User: What part of the anti-sigma factor antagonist from Succinivibrionaceae does this 81-residue minibinder cover?
Target sequence: MQVTTSKLENKTLFAIDGRIDATTAPQLENTMLGKTQEASEAVLVDFSNVEYISSAGLRTMLKLAKLCNSKKLALRLFGLKPNVLEVFKVSGFSGIIKINADLNEALSSL
Starting binder: SSSAEEAEILRQIMEIKTMLMKLMKKIMKADEENENEEEEDEEEDEDEEEEEEELEEEIDEALDEIMGLLSRYYRLRARRQ

The predicted pose of the binder on its target:
Amino acid sequence: MQVTTSKLENKTLFAIDGRIDATTAPQLENTMLGKTQEASEAVLVDFSNVEYISSAGLRTMLKLAKLCNSKKLALRLFGLKPNVLEVFKVSGFSGIIKINADLNEALSSL
Amino acid sequence: SSSAEEAEILRQIMEIKTMLMKLMKKIMKADEENENEEEEDEEEDEDEEEEEEELEEEIDEALDEIMGLLSRYYRLRARRQ
Repeated sequence: MQVTTSKLENKTLFAIDGRIDATTAPQLENTMLGKTQEASEAVLVDFSNVEYISSAGLRTMLKLAKLCNSKKLALRLFGLKPNVLEVFKVSGFSGIIKINADLNEALSSL
Repeated sequence: SSSAEEAEILRQIMEIKTMLMKLMKKIMKADEENENEEEEDEEEDEDEEEEEEELEEEIDEALDEIMGLLSRYYRLRARRQ
């Protein structure tokens, strides 16, 4: 599992590649929460290369959402594959975190 | 039967999803206080931190449970194919 951090104007973009499970979630959490401390305006998370997410991965996303909320940063996920999107829907996460089809839609929602 | 078991699993998933959404919304608004009622208990400062930790544990348990139920649901559906 790889996570890359980049800036898009005043926004922070995380791109995740691979599986988010109990083994990989700690690294993902440390990177995203650490970089989000320095973020402004919005945090965008690209899920287009995410193949799988476990309960540990969902907990990581909740921690990110809580941090973004406390810092008054917008949070948007995008590019979720159907199987991953279903996990977010079934767990109720889609009602807590805004999810868009792609980057352009996420940017327009800000 | 398998069909009845699937229906029961879906019902449990819906119940847990409802509870989980309430818990997650509560933790997302942890720094918003209900001004009209919160000052009744002087132990709230310490209880507030413990309450958040208990809330996080409840969320973790609910997430594990709902993901397990979803996995079980799909295994049952696959047998019907």

Model: It covers a greasy groove with a charged rim. On the target, L58, L62, V87, V90, F93 and I96 supply the hydrophobic surface, while R59, K66 and E86 supply charge nearby. The binder lays two helices on it. From helix 1, K17, L20, M21, M24, K25, I27 and M28 reach the target; from helix 3, E52, E56, I59, D60, L63, D64, I66, M67, L70 and Y74 do. Structures and binding verdicts alike are computed here, never measured.

User: Take a candidate that differs from this start by E56T, L63S, M67E and Y74R, all on helix 3. How would its affinity compare?

Model: Much lower affinity than the reference, by prediction, so the start remains the running best. In the start, E56 forms a salt bridge with the target's K66, L63 packs on L58, R59 and F93, M67 packs on S55 and V87, and Y74 hydrogen-bonds to E86. The model can't place the changed version reliably, so there are no new contacts to read. A likely factor is polarity: S63 and E67 put polar or charged groups where greasy ones sat.

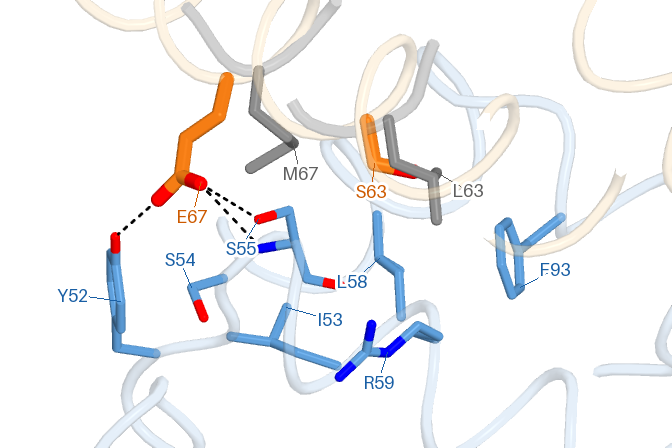
Binder swaps M67E and L63S beside target residues including S55, L58, R59 and F93, with the old side chain in gray, the new one in orange and the target's residues in blue. Each close-up shows one of several predicted models, with close polar atoms joined by dashes; the text goes by what most predictions agree on, which may be fewer bonds.

User: Tell me what K17R and K25V on helix 1, with L63V and I66V on helix 3, do to affinity for the target.

Model: Together they lower it greatly, the model predicts, and none is kept. R17 keeps K17's hydrogen bond to the backbone of K89 and its packing on V90 and G92, and adds S91. V25 hardly reaches I96, which K25 packs on. V63 holds L58 and gains S55 but loses R59 and F93, and V66 trades V90 for S91. Elsewhere, Y74 gains packing on E86 while E56 loses its salt bridge with K66. The shorter side chains at 25, 63 and 66 probably fill the surface less well.

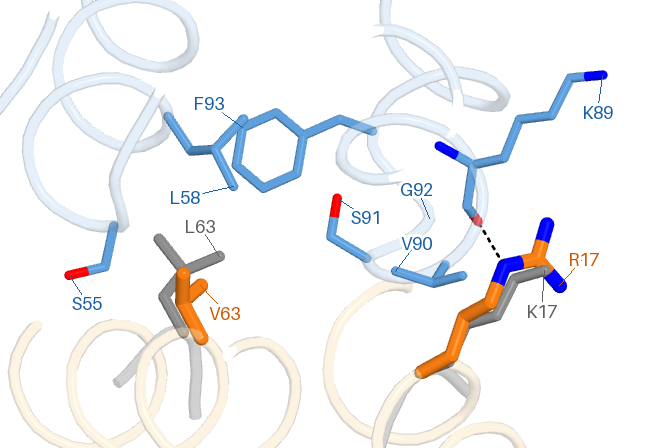
Binder swaps K17R and L63V near target residues including L58, K89, V90, G92 and F93.

User: Would M24P on helix 1, paired with D64E on helix 3, likely compromise the hold of the binder on the target?

Model: Yes, severely, according to the prediction; the running best is unchanged. M24 packs on L62, F93 and I96, and D64 hydrogen-bonds to S55. With both swaps, the model offers no dependable arrangement at the interface. Proline tends to disrupt a helix, which may be the larger problem, though the pair is not tested separately.

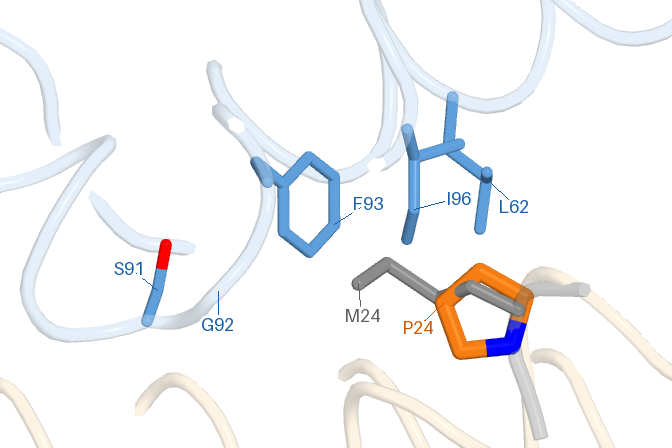
Binder swap M24P beside target residues L62, S91, G92, F93 and I96.

User: What do L20Q on helix 1 and I59E, L63Y and D64Q on helix 3 do to binding?

Model: They weaken it badly, in the model's estimate, and the candidate is dropped. L20 packs on S91, I59 on L62, and L63 on L58, R59 and F93, while D64 hydrogen-bonds to S55. The new side chains get no trustworthy placement. One plausible reason is that Q20 and E59 bring polarity and charge to positions that make greasy contacts.

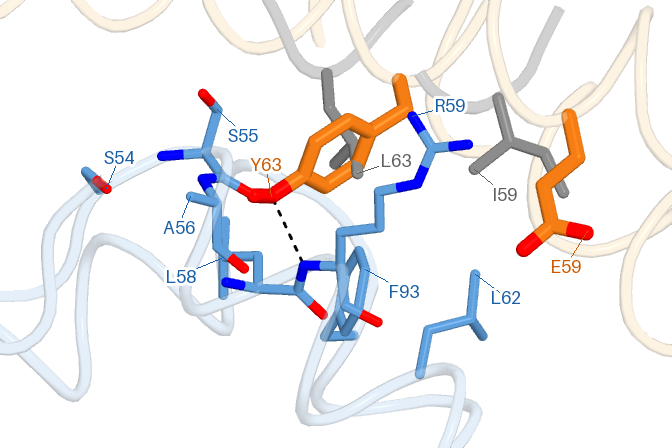
Binder swaps L63Y and I59E near target residues including L58, R59, L62 and F93.

User: Imagine a version differing from the running best only by K17M and M28N on helix 1, and D60Y and L63A on helix 3. How would its affinity compare?

Model: Far lower, as predicted, so nothing carries over. K17 hydrogen-bonds to the backbone of K89 and packs on V90 and G92. M28 packs on A65, K66 and N69, and its own backbone hydrogen-bonds to N69. D60 packs on R59 and forms a salt bridge with it, and L63 packs on L58, R59 and F93. No confident complex emerges for the changed version. Among the likely costs is charge: neither M17 nor Y60 carries the one it replaces.

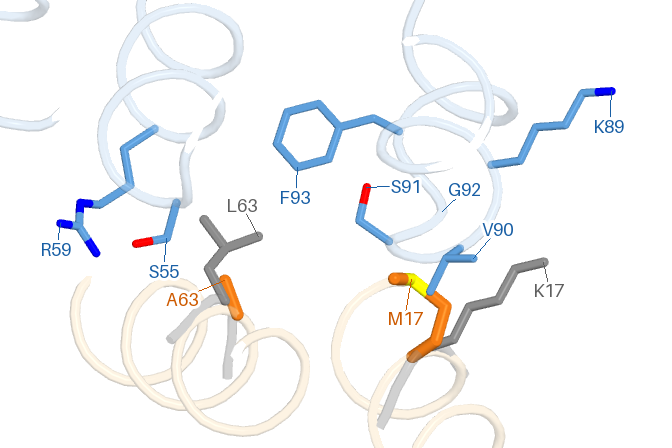
Binder swaps K17M and L63A, laid onto the earlier design's pose, with target residues including R59, K89, V90 and F93.

User: And E52R with L63Q, both on helix 3: what does that pair do to affinity?

Model: It lowers it sharply, by prediction, and the running best stands. E52 makes a salt bridge with K66; R52 makes no steady contact with the target. Q63 only grazes S55, L58, R59 and F93, where L63 packs firmly on the last three. Placing a positive arginine near a positive lysine probably hurts, as may a polar side chain at 63.

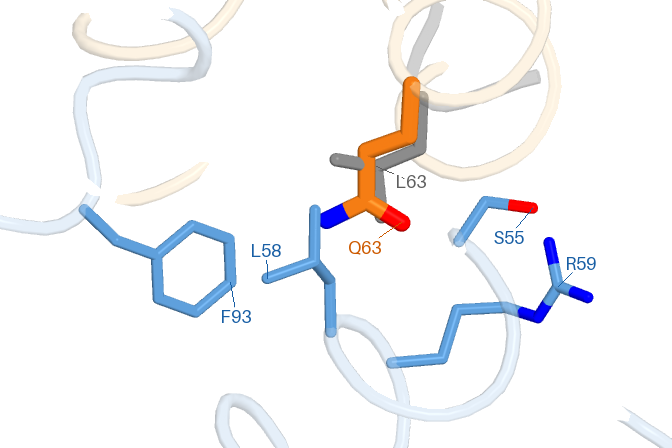
Binder swap L63Q beside target residues S55, L58, R59 and F93.

User: Would I13V and M24Q on helix 1, plus L63I and D64N on helix 3, likely compromise the hold?

Model: Yes, heavily, the prediction says, and all four are set aside. I13 only brushes V90, so it has little to lose. M24 packs on L62, F93 and I96, L63 packs on L58, R59 and F93, and D64 hydrogen-bonds to S55. The modelled complex is too uncertain to show what replaces these. Polar Q24 is a poor match for that greasy trio, which may contribute.

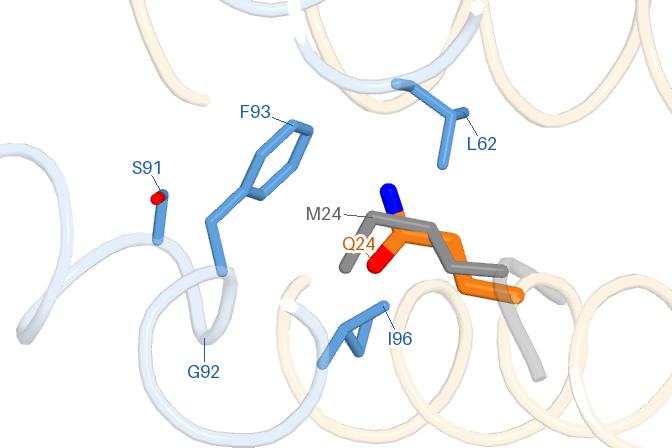
Binder swap M24Q beside target residues including L62, F93 and I96.

User: What does K17M with M21Q, both on helix 1, do to binding?

Model: It weakens binding in the prediction, though less drastically than the candidates so far, and the running best holds. M17 still packs on V90 but loses the hydrogen bond to the backbone of K89 and the packing on G92. Q21 touches G92 only lightly, where M21 packs on it. Methionine's side chain cannot replace lysine's hydrogen bond, a probable part of the loss.

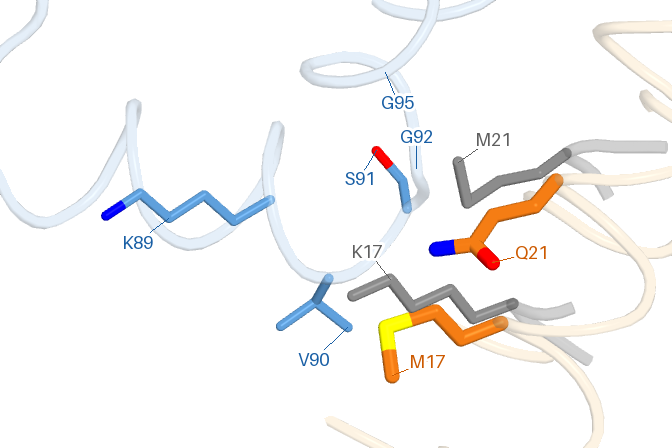
Binder swaps K17M and M21Q near target residues including K89, V90 and G92.

User: How would affinity compare if L20Q and I27M, both on helix 1, were the only differences from the running best?

Model: Lower, is the prediction, and neither swap is kept. Q20 makes only faint contact with S91 and F93, whereas L20 packs on S91. M27 keeps I27's packing on K66 and adds L62. Elsewhere M24 gains G92, L63 gains S55 and I66 gains S91, while E56 loses its salt bridge with K66. The gains don't explain a loss; polar Q20 and the missing salt bridge might.

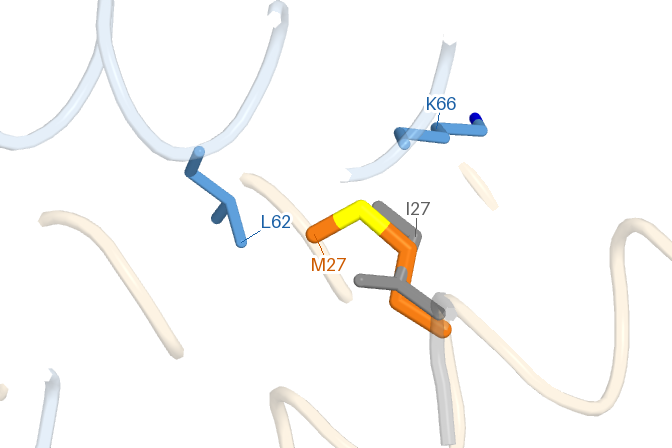
Binder swap I27M beside target residues L62 and K66.

User: Tell me what L20I on helix 1 and I59A on helix 3 do to affinity.

Model: They lower it, the model predicts, so the running best stays put. I20 only skims S91 and F93, a weaker contact than L20's packing on S91. A59 loses I59's packing on L62 and finds no steady partner. Alanine is probably too small to fill that space.

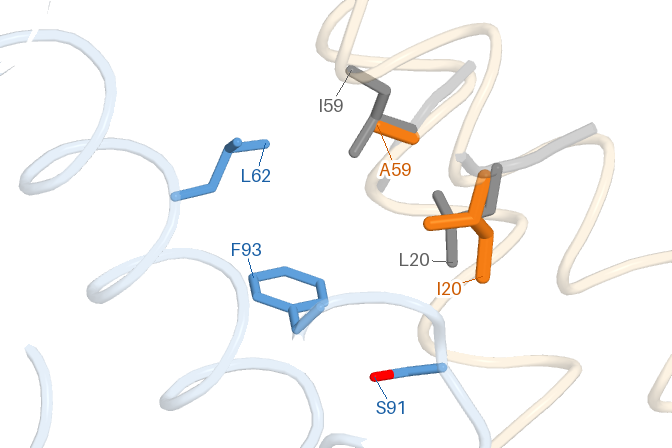
Binder swaps L20I and I59A near target residues L62, S91 and F93.

User: Would K25M on helix 1 with L63A on helix 3 likely compromise the hold?

Model: Yes, by a large predicted margin, and the pair is discarded. M25 still packs on I96, as K25 does. A63 packs only on S55, losing L58, R59 and F93, while Y74 gains packing on E86. The small alanine looks the likelier culprit, but the two swaps come together.

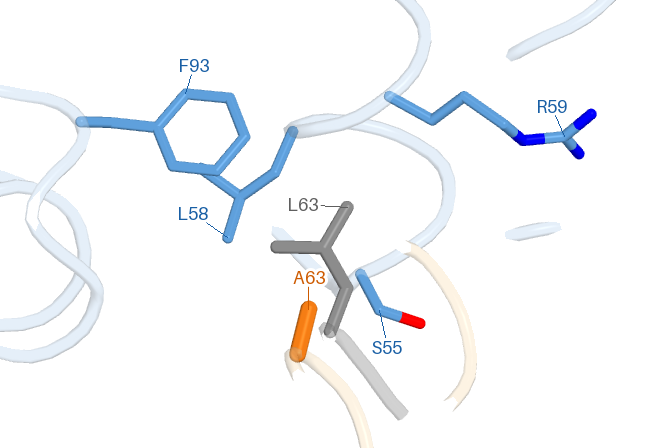
Binder swap L63A beside target residues S55, L58, R59 and F93.

User: What do K25R and E32K on helix 1, E35A on helix 2 and M67L on helix 3 do to binding?

Model: They strengthen it, by prediction, and all four carry forward as the new running best. R25 packs on I96 just as K25 does, and L67 keeps M67's packing on S55 and V87. Positions 32 and 35 have no steady target contact before or after. Y74 now packs on E86 besides hydrogen-bonding to it. These contacts barely explain the gain, and no single swap can claim it.

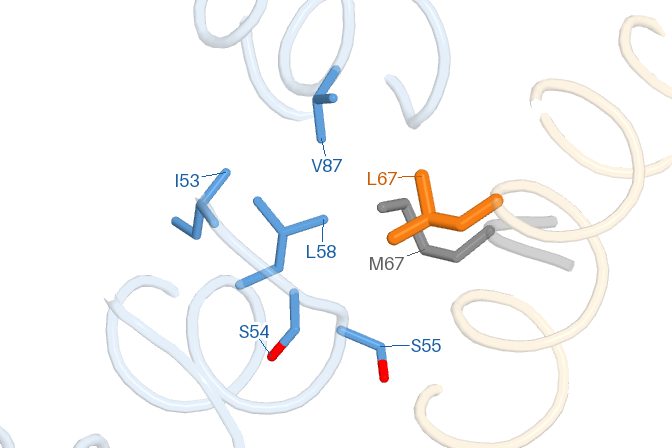
Binder swap M67L near target residues including S55, L58 and V87.

User: Starting from that, how would affinity compare with L20F, I27T and E33S on helix 1 and L70M on helix 3?

Model: Much lower than the new reference, the model predicts, so none is adopted. L20 packs on S91, I27 on L62 and L70 on V90; E33 has no steady contact. The altered interface can't be modelled with confidence. T27 is smaller and more polar than isoleucine, which may cost some of the greasy contact.

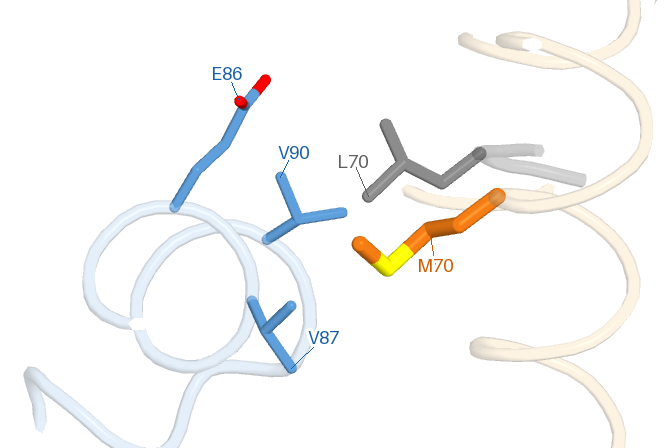
Binder swap L70M beside target residues E86, V87 and V90.

User: Tell me what L20S and M28A, both on helix 1, do to affinity.

Model: They lower it greatly, in the prediction, and the running best is untouched. S20 swaps L20's packing on S91 for a hydrogen bond to that residue's backbone. A28 keeps the backbone hydrogen bond to N69 but loses M28's packing on A65, K66 and N69. I66 gains S91. The likely cost is lost side-chain bulk at both positions.

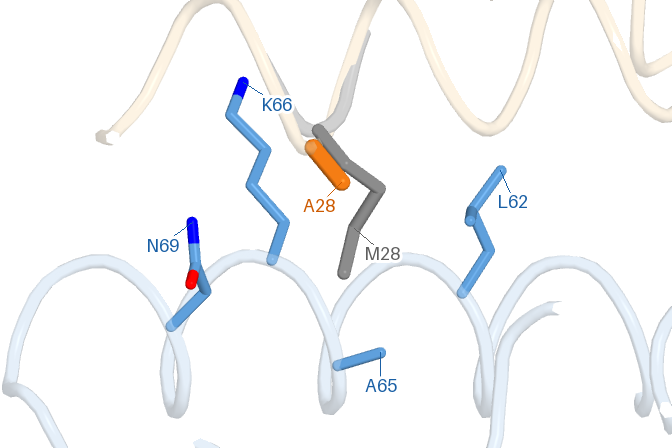
Binder swap M28A beside target residues L62, A65, K66 and N69.

User: Would D31G on helix 1 with E56M on helix 3 likely compromise the hold?

Model: Unlikely; the hold is predicted to stay about the same, and without a gain the pair isn't carried forward. G31 brushes K66 and S70 as lightly as D31 does. E56 barely meets K66 in the running best, while M56 packs on L62 and K63. That greasy contact may make up for the lost negative charge.

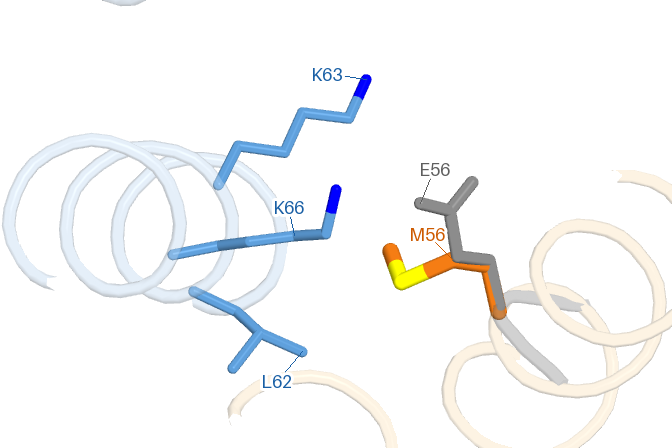
Binder swap E56M beside target residues L62, K63 and K66.

User: What do D60S and Y74R, both on helix 3, do to binding?

Model: They strengthen it, the model predicts, and both join the running best. S60 replaces D60's packing and salt bridge with a hydrogen bond to R59. R74 gives up Y74's contacts with E86 for a salt bridge with the same residue, plus a hydrogen bond to the backbone of N83. I66 also gains S91, and L70 gains V87. Pairing R74's positive charge with E86 plausibly helps, though the swaps aren't separated.

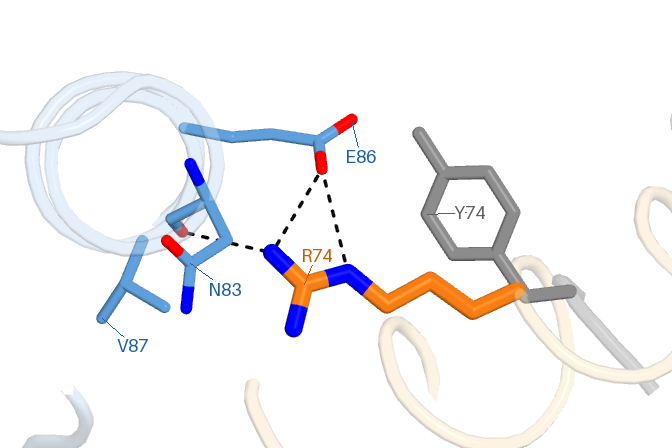
Binder swap Y74R beside target residues N83, E86 and V87.

User: Which design comes out on top, and what does this target want from a binder?

Model: The best predicted design is the start plus K25R, E32K, E35A, D60S, M67L and Y74R.
Final binder: SSSAEEAEILRQIMEIKTMLMKLMRKIMKADKENANEEEEDEEEDEDEEEEEEELEEEISEALDEILGLLSRYRRLRARRQ

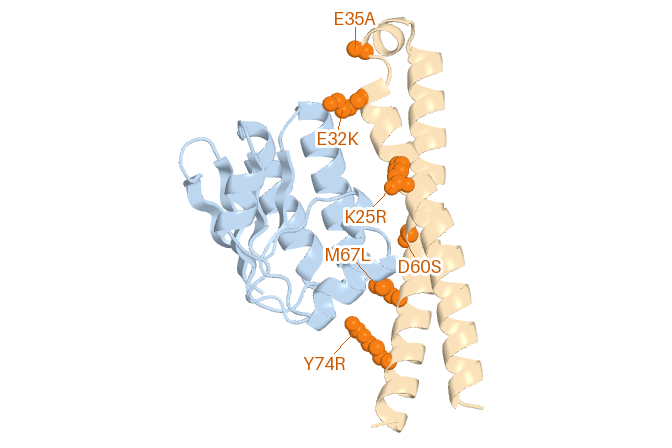
The whole final complex, with the target in pale blue, the binder in pale orange and the side chains that differ from the start as orange spheres.

The predictions favor a greasy core with charges matched around it. L63 faces L58 and F93, and every replacement tried there, whether smaller, polar, aromatic or merely reshaped, sits in a losing candidate. M24, against L62, F93 and I96, and M28, against A65, K66 and N69, also favor staying large and hydrophobic. So do L20 at S91 and I59 at L62. Position 67 favors a greasy side chain: leucine appears in a gain, glutamate in a loss.

At the rim, K17 suits the backbone of K89, E52 suits K66, and R25 can lie along I96. R74 suits E86 in the final setting, though it also appears in the first losing group. Position 56 is more forgiving, since methionine holds steady there alongside D31G. Position 60 tolerates serine, and in the final model D64 hydrogen-bonds to S55 and takes up a salt bridge with R59.

What to avoid, on these predictions, is proline in helix 1, polar or undersized side chains in the greasy core, and positive charge facing K66. Most swaps are tested in groups, so these are leanings for each position, not isolated effects.